# Antibody Fv mutations against an Asp23/Gls24 family protein

The surface covered by the binder comprised one face of a helix, the neighbouring strands and several loops, with both acidic and nonpolar stretches. It belonged to an Asp23/Gls24 family envelope stress response protein from the Bacteroidota/Chlorobiota group. All structures and binding outcomes here were computed predictions, not assay measurements.

Target sequence: MAVLGSDISIDLHIVGDVELDTIRGIVQNNGRLRPELAKDLRRAIEDTTRDIIEDAGVTGCTLSVNLSLVEETVPGAPRQRVDARLDVEGDRSQLAAVDNALDTPKRARISDAAEACLDERLQERGLTDVVDCTVIVPPVQFR

Starting antibody Fv: VH: QVQLVQSGAEVKKPGASVKVSCETSGYNIEDYIMSWVRQAPGHGLEWMGWIYSEYNWINYAQKLQGRVTMTTDTSTSTAYMELRSLRSDDTAVYYCARSSEDSPAMAYWGQGTLVTVSS VL: DIQMTQSPSSVSASVGDRVTITCRASQGIRKKLAWFQHKPGKAPKLLIYAASNLQSGVPSRFSGSGSGTDFTLTISSLQPEDFATYYCQQYHGYTYTFGQGTRLEIK

Here is the predicted structure of the unmutated complex.
């Protein structure tokens, strides 16, 4: 069995007049990722990935998404980052097919699903004008 | 201070290749998306592709797929765009552009490189 | 690819006028939109990112609005130096696209 994975980054960038602690409060409570957000992100990434894989005719792979909080300070542009480690476990022939299926348009569907989770939270809090969410789903690689 | 300084103008014949360089300073070239944009005379801006060296991830505009190669050399902090099998309609000013700190928007631009393709 | 359509293709206006340029995306792009000013012989200049955020060093007479598919750039009081071509550009997907441009002429 082998593992094919993508190290997904989910970034909330301050782009207006808002404090970093307000941004942190969207994704975390007391240093822990908010459970409802974690559940929604995990589901969005896993379900979208599974749909892509199954549409390509691949069955029997195990998907997992592990989320972690990352505080990253960039001079002049503080942000809140969440990393999502997407892993697909299967045999080599299954994973070769998965690699082929997860092309750039398909990974864009995964990023869009994750962005929707964050965008919903931003809209609920009236922050869409001062916070920008960027999700990057890099090409998958064997681990 | 972020700076992008491009190589000088070039004149090429149809069928040749051109490689434009973009020397960067003031940041680590691996950390930001570098896009290439061109403008042919009388036309609008056209995005050609980008490279994100941190992830070894490159996307090209569909119309240029197979003719363009984008690379970086981290030891010299220089990005390169090579366009092969040149045609007269590849005559354009070519720009490198780096993403901002706050978004993928292209905030920092090179001065432009004129490439003329003529027989 | 996401197509970006600008309107109008060109506009003539006087110093002091208010000018509005629109940009429509072929699908939803949230607020992942930038506006650029481009003058002959110079590199494009980023004016606005995230649909409404003014880039550092850009005069406050420039503003942007919109979300989803419909976006506007407004110049509240035209100055002689605003003669240029203006482009919208989406960065929602992994392939970026520009609008066709709007040429602003000052009378």
């Amino acid at each position: 069995m082998a593992v094919l994975g993508s190290d997904i980054s989910i970034d909330l960038h301050i782009v207006g007049d808002v404090e970093l602690d307000t941004i942190r409060g969207i994704v975390q409570n007391n240093g822990r990722l908010r459970p409802e957000l974690a559940k929604d992100l995990r589901r969005a990434i896993e379900d979208t990935t599974r749909d892509i894989i199954e549409d390509a005719g691949v069955t029997g792979c195990t998907l997992s998404v592990n989320l972690s909080l990352v505080e990253e300070t960039v001079p002049g542009a503080p942000r809140q980052r969440v990393d999502a480690r997407l892993d697909v476990e299967g045999d080599r022939s299954q994973l070769a097919a998965v690699d082929n299926a997860l092309d750039t348009p398909k990974r864009a569907r995964i990023s869009d699903a994750a962005e929707a989770c964050l965008d919903e939270r931003l809209q609920e809090r009236g922050l869409t004008d001062v916070v920008d969410c960027t999700v990057i789903v890099p090409p998958v690689q064997f681990r | 201070q972020v700076q992008l300084v491009q190589s000088g103008a070039e004149v090429k014949k149809p069928g040749a290749s051109v490689k434009v360089s973009c020397e960067t300073s003031g940041y680590n070239i691996e950390d930001y998306i570098m896009s290439w944009v061109r403008q042919a005379p009388g036309h609008g801006l056209e995005w050609m592709g980008w490279i994100y060296s941190e992830y070894n991830w490159i996307n090209y505009a569909q119309k240029l797929q197979g003719r363009v190669t984008m690379t970086t050399d981290t030891s010299t902090s220089t990005a390169y765009m090579e366009l092969r099998s040149l045609r007269s309609d590849d005559t354009a000013v070519y720009y490198c552009a780096r993403s901002s700190e706050d978004s993928p928007a292209m905030a920092y631009w090179g001065q432009g490189t004129l490439v003329t393709v003529s027989s | 690819d996401i197509q970006m359509t600008q309107s109008p293709s060109s506009v003539s206006a006087s110093v002091g006028d208010r000018v509005t340029i629109t940009c429509r995306a072929s699908q939803g792009i949230r607020k992942k939109l930038a506006w650029f000013q481009h003058k002959p012989g110079k590199a494009p200049k980023l004016l606005i990112y995230a649909a409404s955020n003014l880039q550092s060093g850009v005069p406050s007479r420039f503003s942007g609005s919109g979300s989803g598919t419909d976006f506007t750039l407004t110049i509240s009081s035209l100055q002689p130096e605003d003669f240029a071509t203006y482009y919208c550009q989406q960065y929602h997907g992994y392939t970026y696209t520009f609008g066709q441009g709007t040429r602003l002429e000052i009378k």

HC and LC mark the binder's heavy and light chains, each numbered sequentially rather than by an antibody scheme. Each trial was compared with its parent, the best design up to that point.

Trial 1. As a variant of the starting design, HC P104F was predicted to be a much stronger binder. The proline in CDR-H3 had only grazed target Thr134, whereas phenylalanine packed against both Thr134 and Ile136. The larger ring probably covered strand surface that proline could not reach. Although LC Tyr94 lost its packing against target Arg107, the mutation was carried forward.

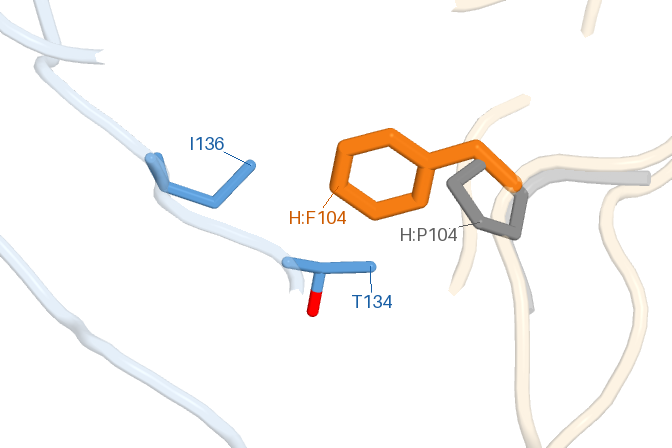
HC P104F beside target Thr134 and Ile136, with the old side chain gray, the new one orange and target residues blue. These views use one predicted model apiece and draw its polar contacts as dashes; the text goes by what most predictions agree on, which may be fewer bonds.

Trial 2. The binder bearing HC Y52L/N59S/D102L/F104Y was predicted to engage the target far less tightly than the parent. HC Tyr52 and Phe104 had both rested on target Ile136, HC Asn59 had hydrogen-bonded to target Thr104, and HC Asp102 had lain against target His13. The variant could not be placed reliably, leaving the responsible mutation unknown, and it was dropped.

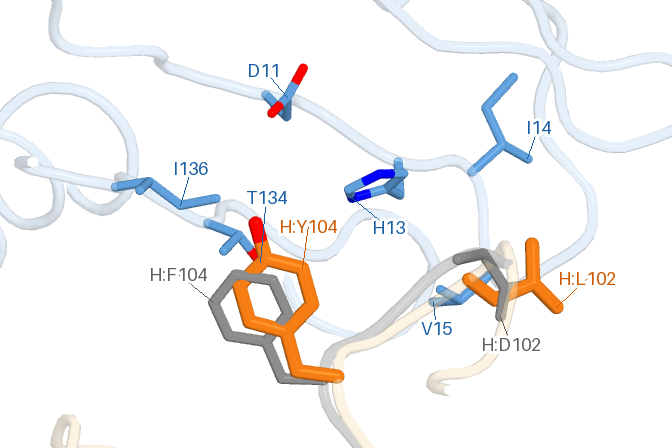
HC D102L/F104Y with target residues including His13, Thr134 and Ile136.

Trial 3. Following LC R30K, the binder was expected to bind much less tightly. In CDR-L1, arginine had formed salt bridges with target Asp112 and Glu115, hydrogen-bonded to the Asp112 backbone and packed along the helix. Lysine paired with target Glu115 and Asp119 but lost Asp112 and Ala116, while HC Asp102 came off target His13. Positive charge alone seemed unable to replace arginine's broad, hydrogen-bonding guanidinium group, and arginine stayed.

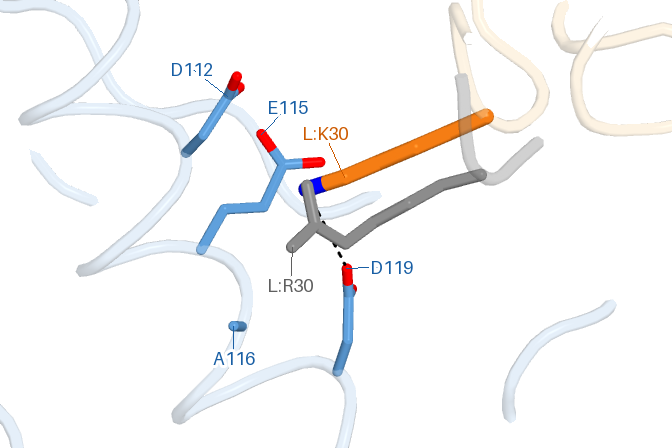
LC R30K beside target Asp112, Glu115, Ala116 and Asp119.

Trial 4. For the variant HC N59F with LC R30N, computed affinity fell sharply relative to the parent. Phenylalanine could not supply the hydrogen bond from HC Asn59 to target Thr104, and a short, neutral asparagine could not form the salt bridges of LC Arg30. Either loss might have mattered, but no dependable complex emerged to show what replaced them. Neither mutation was kept.

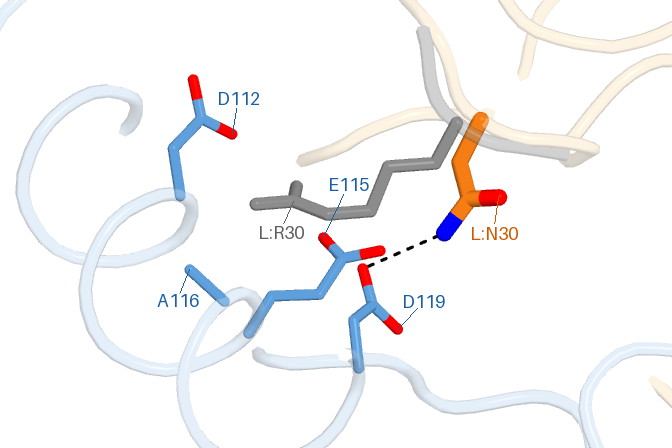
LC R30N with target Asp112, Glu115, Ala116 and Asp119.

Trial 5. Grafting HC N59H/E101Y and LC K32T/H92Y onto the parent greatly loosened its modelled grip. LC Lys32 had bridged target Glu115 and Asp132 and bonded to the Cys133 backbone, engaging helix and strand together. LC His92 and HC Asn59 had hydrogen-bonded to target Asp112 and Thr104 respectively, while HC Glu101 had made little contact. Losing the lysine was one plausible cause, but the variant's binding geometry was uncertain. The parent stood.

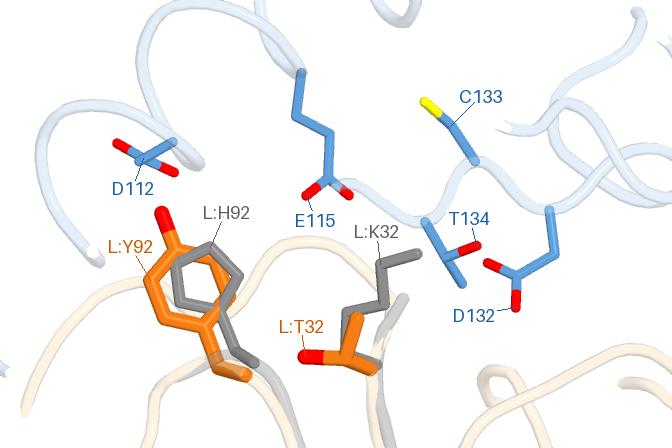
LC K32T/H92Y laid onto the parent's pose, near target Asp112, Glu115, Asp132 and Cys133.

Trial 6. As a variant of the parent, HC F104I with LC R30E was a far weaker predicted binder. Isoleucine removed the ring that had covered target Thr134 and Ile136, and glutamate put a negative charge where arginine had faced the acidic helix. Repulsion was likely, although the model settled on no clear arrangement and the two effects could not be separated. Both mutations were discarded.

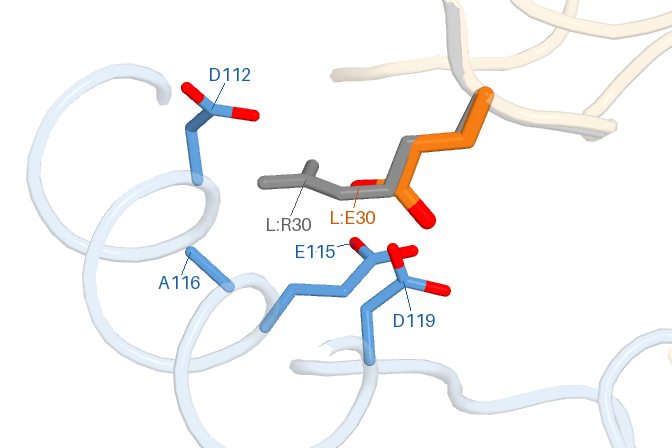
LC R30E laid onto the parent's pose, beside target Asp112, Glu115 and Asp119.

Trial 7. The binder bearing HC Y52L/Y55S/E101T/D102V was modelled as engaging the target much less tightly. The two CDR-H2 tyrosines had together covered target Ile136 and Pro138, and their smaller replacements made no lasting contact. HC Val102 only brushed target His13. Farther away, LC Arg30 and Lys32 lost salt bridges to target Asp112 and Asp132 respectively, suggesting a disturbance across the interface. The set was rejected.

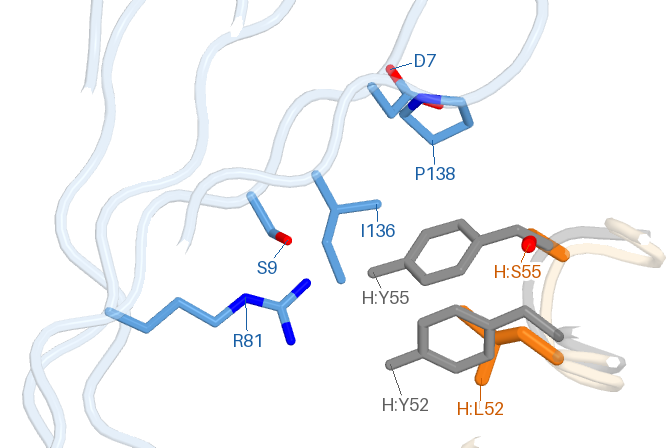
HC Y52L/Y55S with target residues including Arg81, Ile136 and Pro138.

Trial 8. Following HC Y55F and LC R30S/K31R/Y49S, the binder was expected to hold the target far less tightly. In the parent, HC Tyr55 had packed against target Ile136 and Pro138. LC Arg30 had held the helix, LC Lys31 had paired with target Asp129, and LC Tyr49 in the framework had covered target Val15. Without a trustworthy model of the new complex, no single loss could be blamed. The parent was retained.

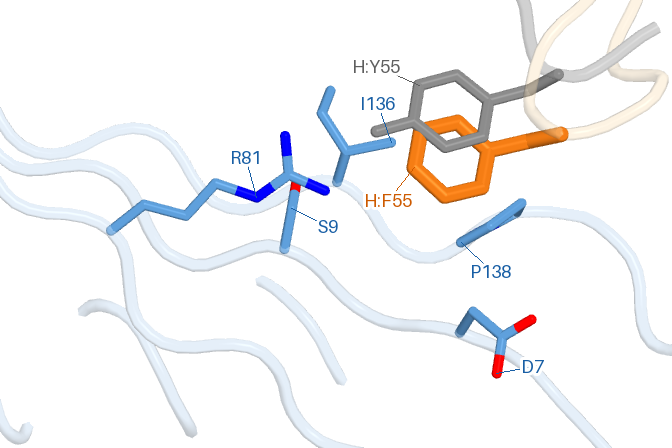
HC Y55F with target residues including Arg81, Ile136 and Pro138.

Trial 9. With HC D102T and LC Y94E, predicted affinity dropped far below the parent's. LC Tyr94 in CDR-L3 had packed against target Thr104, Ala108 and Ser111, hydrogen-bonding to Ser111 and the backbone of Val135 and Val137. A carboxylate would probably suit that snug, uncharged site poorly. However, HC Asp102 had also contacted target His13, and the variant's placement was unresolved. It was not kept.

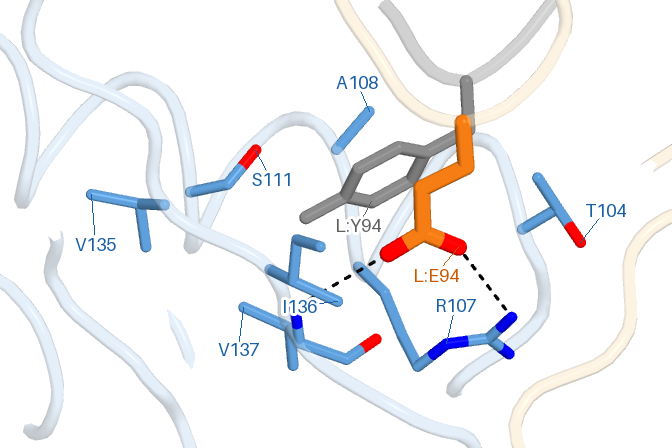
LC Y94E among target Thr104, Ala108, Ser111, Val135 and Val137.

Trial 10. Grafting LC K31R onto the parent improved its predicted grip. Lysine had packed against target Thr128 and formed a salt bridge with Asp129. Arginine gave up that bridge, but lay against both loop residues and hydrogen-bonded to the Thr128 backbone, which apparently more than compensated. The mutation was carried forward, its benefit having been hidden in the combination of trial 8.

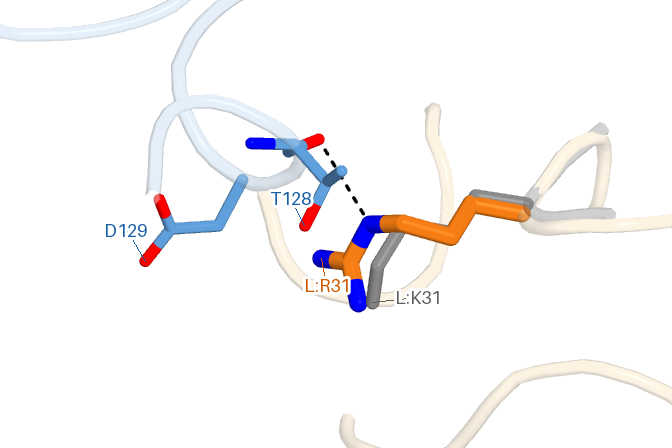
LC K31R beside target Thr128 and Asp129.

Trial 11. As a variant of the parent, HC D31N was predicted to be about equally effective. Neither aspartate nor asparagine at this CDR-H1 position made persistent contact with the target, so removing the charge presumably changed little at the interface. The parent kept its aspartate.

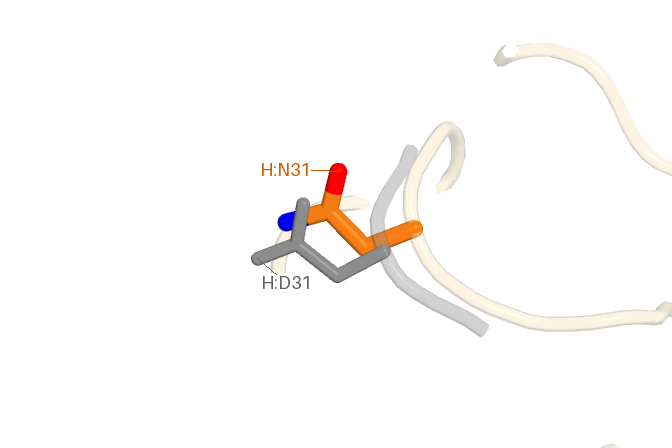
HC D31N, with no target residue close enough to be drawn.

Trial 12. The binder bearing HC E54K/S103N was predicted to engage the target more tightly than the parent. HC position 54 made no stable contact before or after, and HC Asn103 added only a glancing touch on target Thr134. Nearby, HC Glu101 and Asp102 gained backbone hydrogen bonds with target Arg79 and His13 respectively. A resettled CDR-H3 or a more positive binder might have helped, but neither mutation was isolated. Both were carried forward.

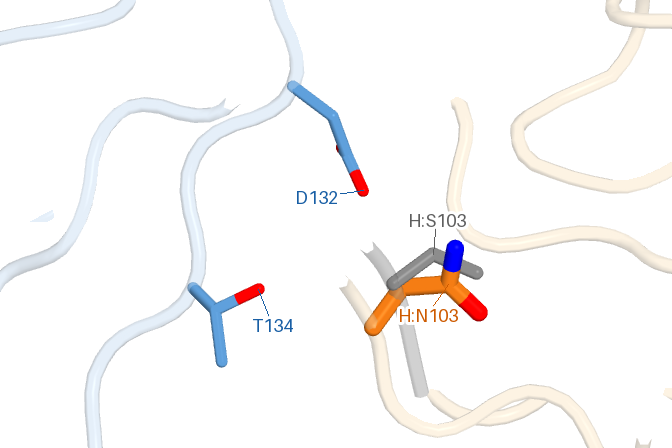
HC S103N beside target Asp132 and Thr134.

Trial 13. Following LC R30S/Y49H, the binder was expected to bind less tightly. In this parent, LC Arg30 had formed salt bridges with target Asp112 and Asp119, whereas serine scarcely reached the helix. LC His49 preserved the packing against target Val15, making the lost arginine the likelier cause. HC Asn103 gained a hydrogen bond to target Asp132 as HC Glu101 lost its bond to target Arg79. The pair was dropped.

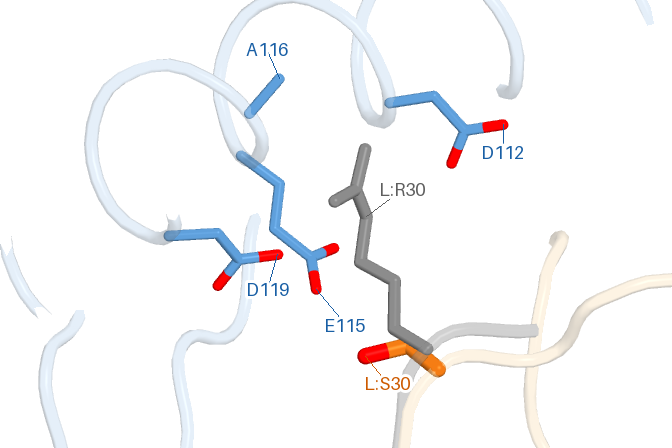
LC R30S with target Asp112, Glu115, Ala116 and Asp119.

Trial 14. For HC W57F/S99N/E101G with LC K32H, computed affinity decreased greatly. HC Trp57 had hydrogen-bonded to target Thr104 and packed against Arg107 and the Val137 to Pro139 loop. Phenylalanine still met the prolines but lacked the hydrogen-bond donor. LC His32 bonded to target Asp132 and Cys133 without lysine's salt bridges. HC Gly101 lost the bond to target Arg79, and HC position 99 remained out of contact. Several losses may have added up, and the parent stood.

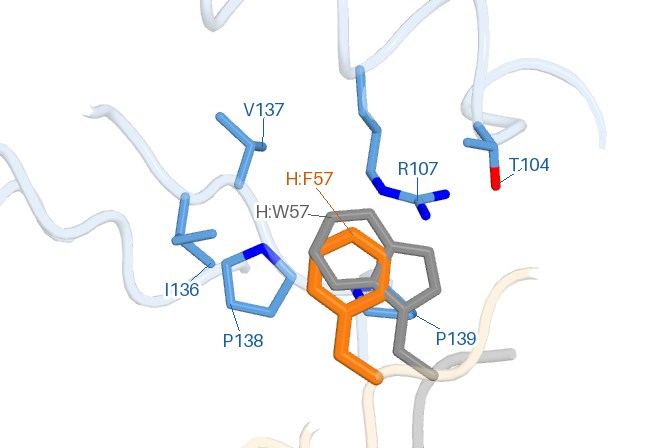
HC W57F near target Thr104, Arg107 and Ile136 to Pro139.

Trial 15. Grafting LC Y94G onto the parent severely loosened its predicted grip. Glycine removed both the ring that had lain against the target helix and the hydroxyl available for hydrogen bonding, and no reliable bound structure was obtained. This lone mutation pointed to the tyrosine as an anchor, although added loop flexibility could also have contributed. Tyrosine was retained.

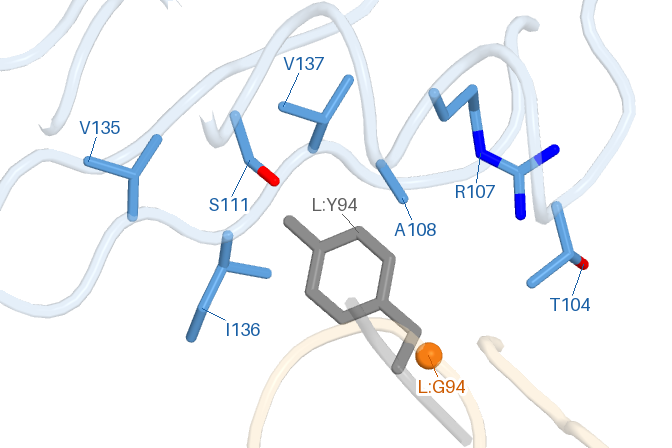
LC Y94G among target Thr104, Ala108, Ser111, Val135 and Val137.

Trial 16. As a variant of the parent, LC Y94N was a much weaker predicted binder. Asparagine kept a hydrogen bond to the target Val137 backbone but lost Thr104, Ala108, Ser111 and Val135. HC Tyr55 also came off target Ile136 and Pro138, and new contacts elsewhere did not compensate. Together with the glutamate and glycine variants, this suggested that the site needed a side chain large enough to span helix and strand. The mutation was discarded.

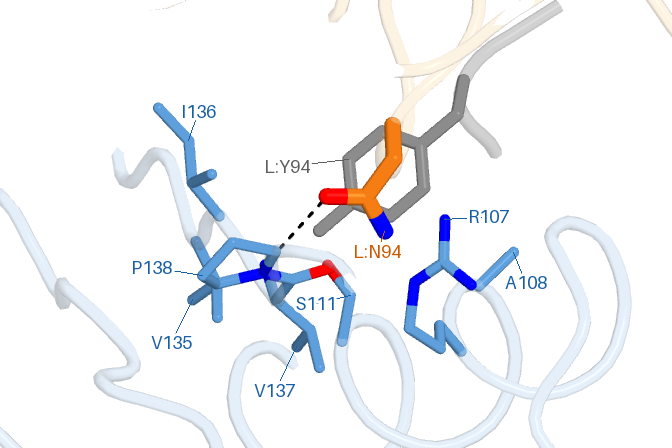
LC Y94N with target residues including Ala108, Ser111, Val135 and Val137.

Trial 17. The binder bearing HC I58V/A105I/M106I and LC Y96L was modelled as engaging the target more tightly. None of the original residues had made steady contact, and afterwards HC Val58 and Ile105 only skimmed target Thr104 and Asp132 respectively. LC Ala50 gained packing against target Asp132, but the backbone bonds gained in trial 12 disappeared and HC Asp102 approached the like-charged target Asp11. These contacts did not explain the gain, which may have reflected repacking within the Fv. All four mutations were kept.

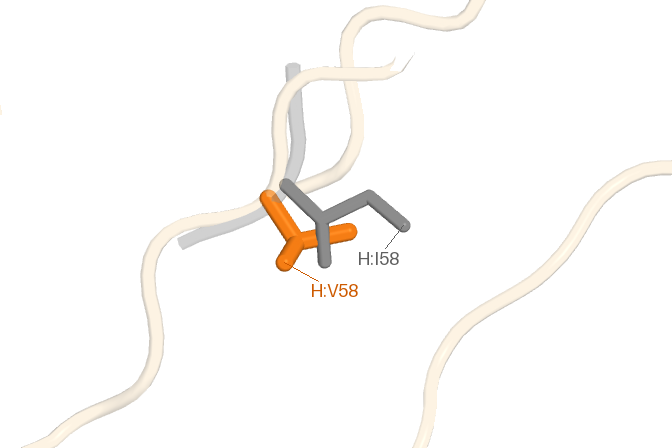
HC I58V, with no target residue near enough to be shown.

The best design came from trial 17 and was predicted to bind far more strongly than the starting Fv. It carried HC E54K/I58V/S103N/P104F/A105I/M106I and LC K31R/Y96L.

Final sequence: VH: QVQLVQSGAEVKKPGASVKVSCETSGYNIEDYIMSWVRQAPGHGLEWMGWIYSKYNWVNYAQKLQGRVTMTTDTSTSTAYMELRSLRSDDTAVYYCARSSEDNFIIAYWGQGTLVTVSS VL: DIQMTQSPSSVSASVGDRVTITCRASQGIRRKLAWFQHKPGKAPKLLIYAASNLQSGVPSRFSGSGSGTDFTLTISSLQPEDFATYYCQQYHGYTLTFGQGTRLEIK

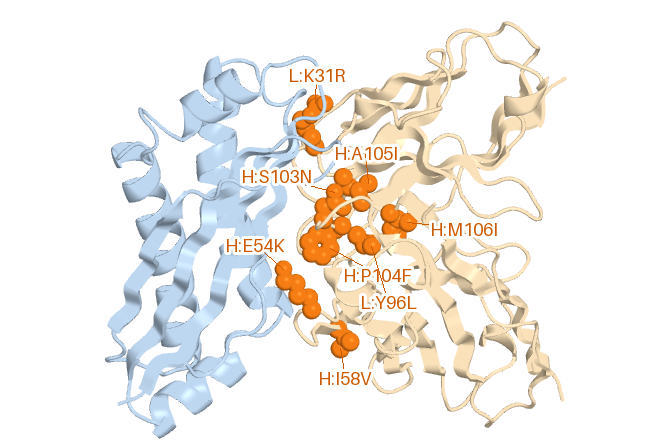
The whole final complex, with the target pale blue, the binder pale orange and side chains that differ from the start as orange spheres.

Against this target, the predictions favored a basic CDR-L1 facing the acidic surface. Single mutations supported arginine over lysine at LC 30, beside target Asp112, Glu115 and Asp119, and at LC 31, beside target Thr128 and Asp129. They also supported tyrosine at LC 94, spanning helix and strand, and phenylalanine over proline at HC 104, against target Thr134. LC Lys32, between target Glu115 and Asp132, and HC Tyr52, Tyr55 and Trp57, over target Ile136 to Pro139, appeared worth preserving, though they were changed only in combinations.

The predictions disfavored every replacement tried for LC Arg30 or Tyr94, as well as the combinations that shrank the contacting aromatic side chains. They left more room for change at positions with little direct contact, provided the basic and aromatic anchors stayed in place.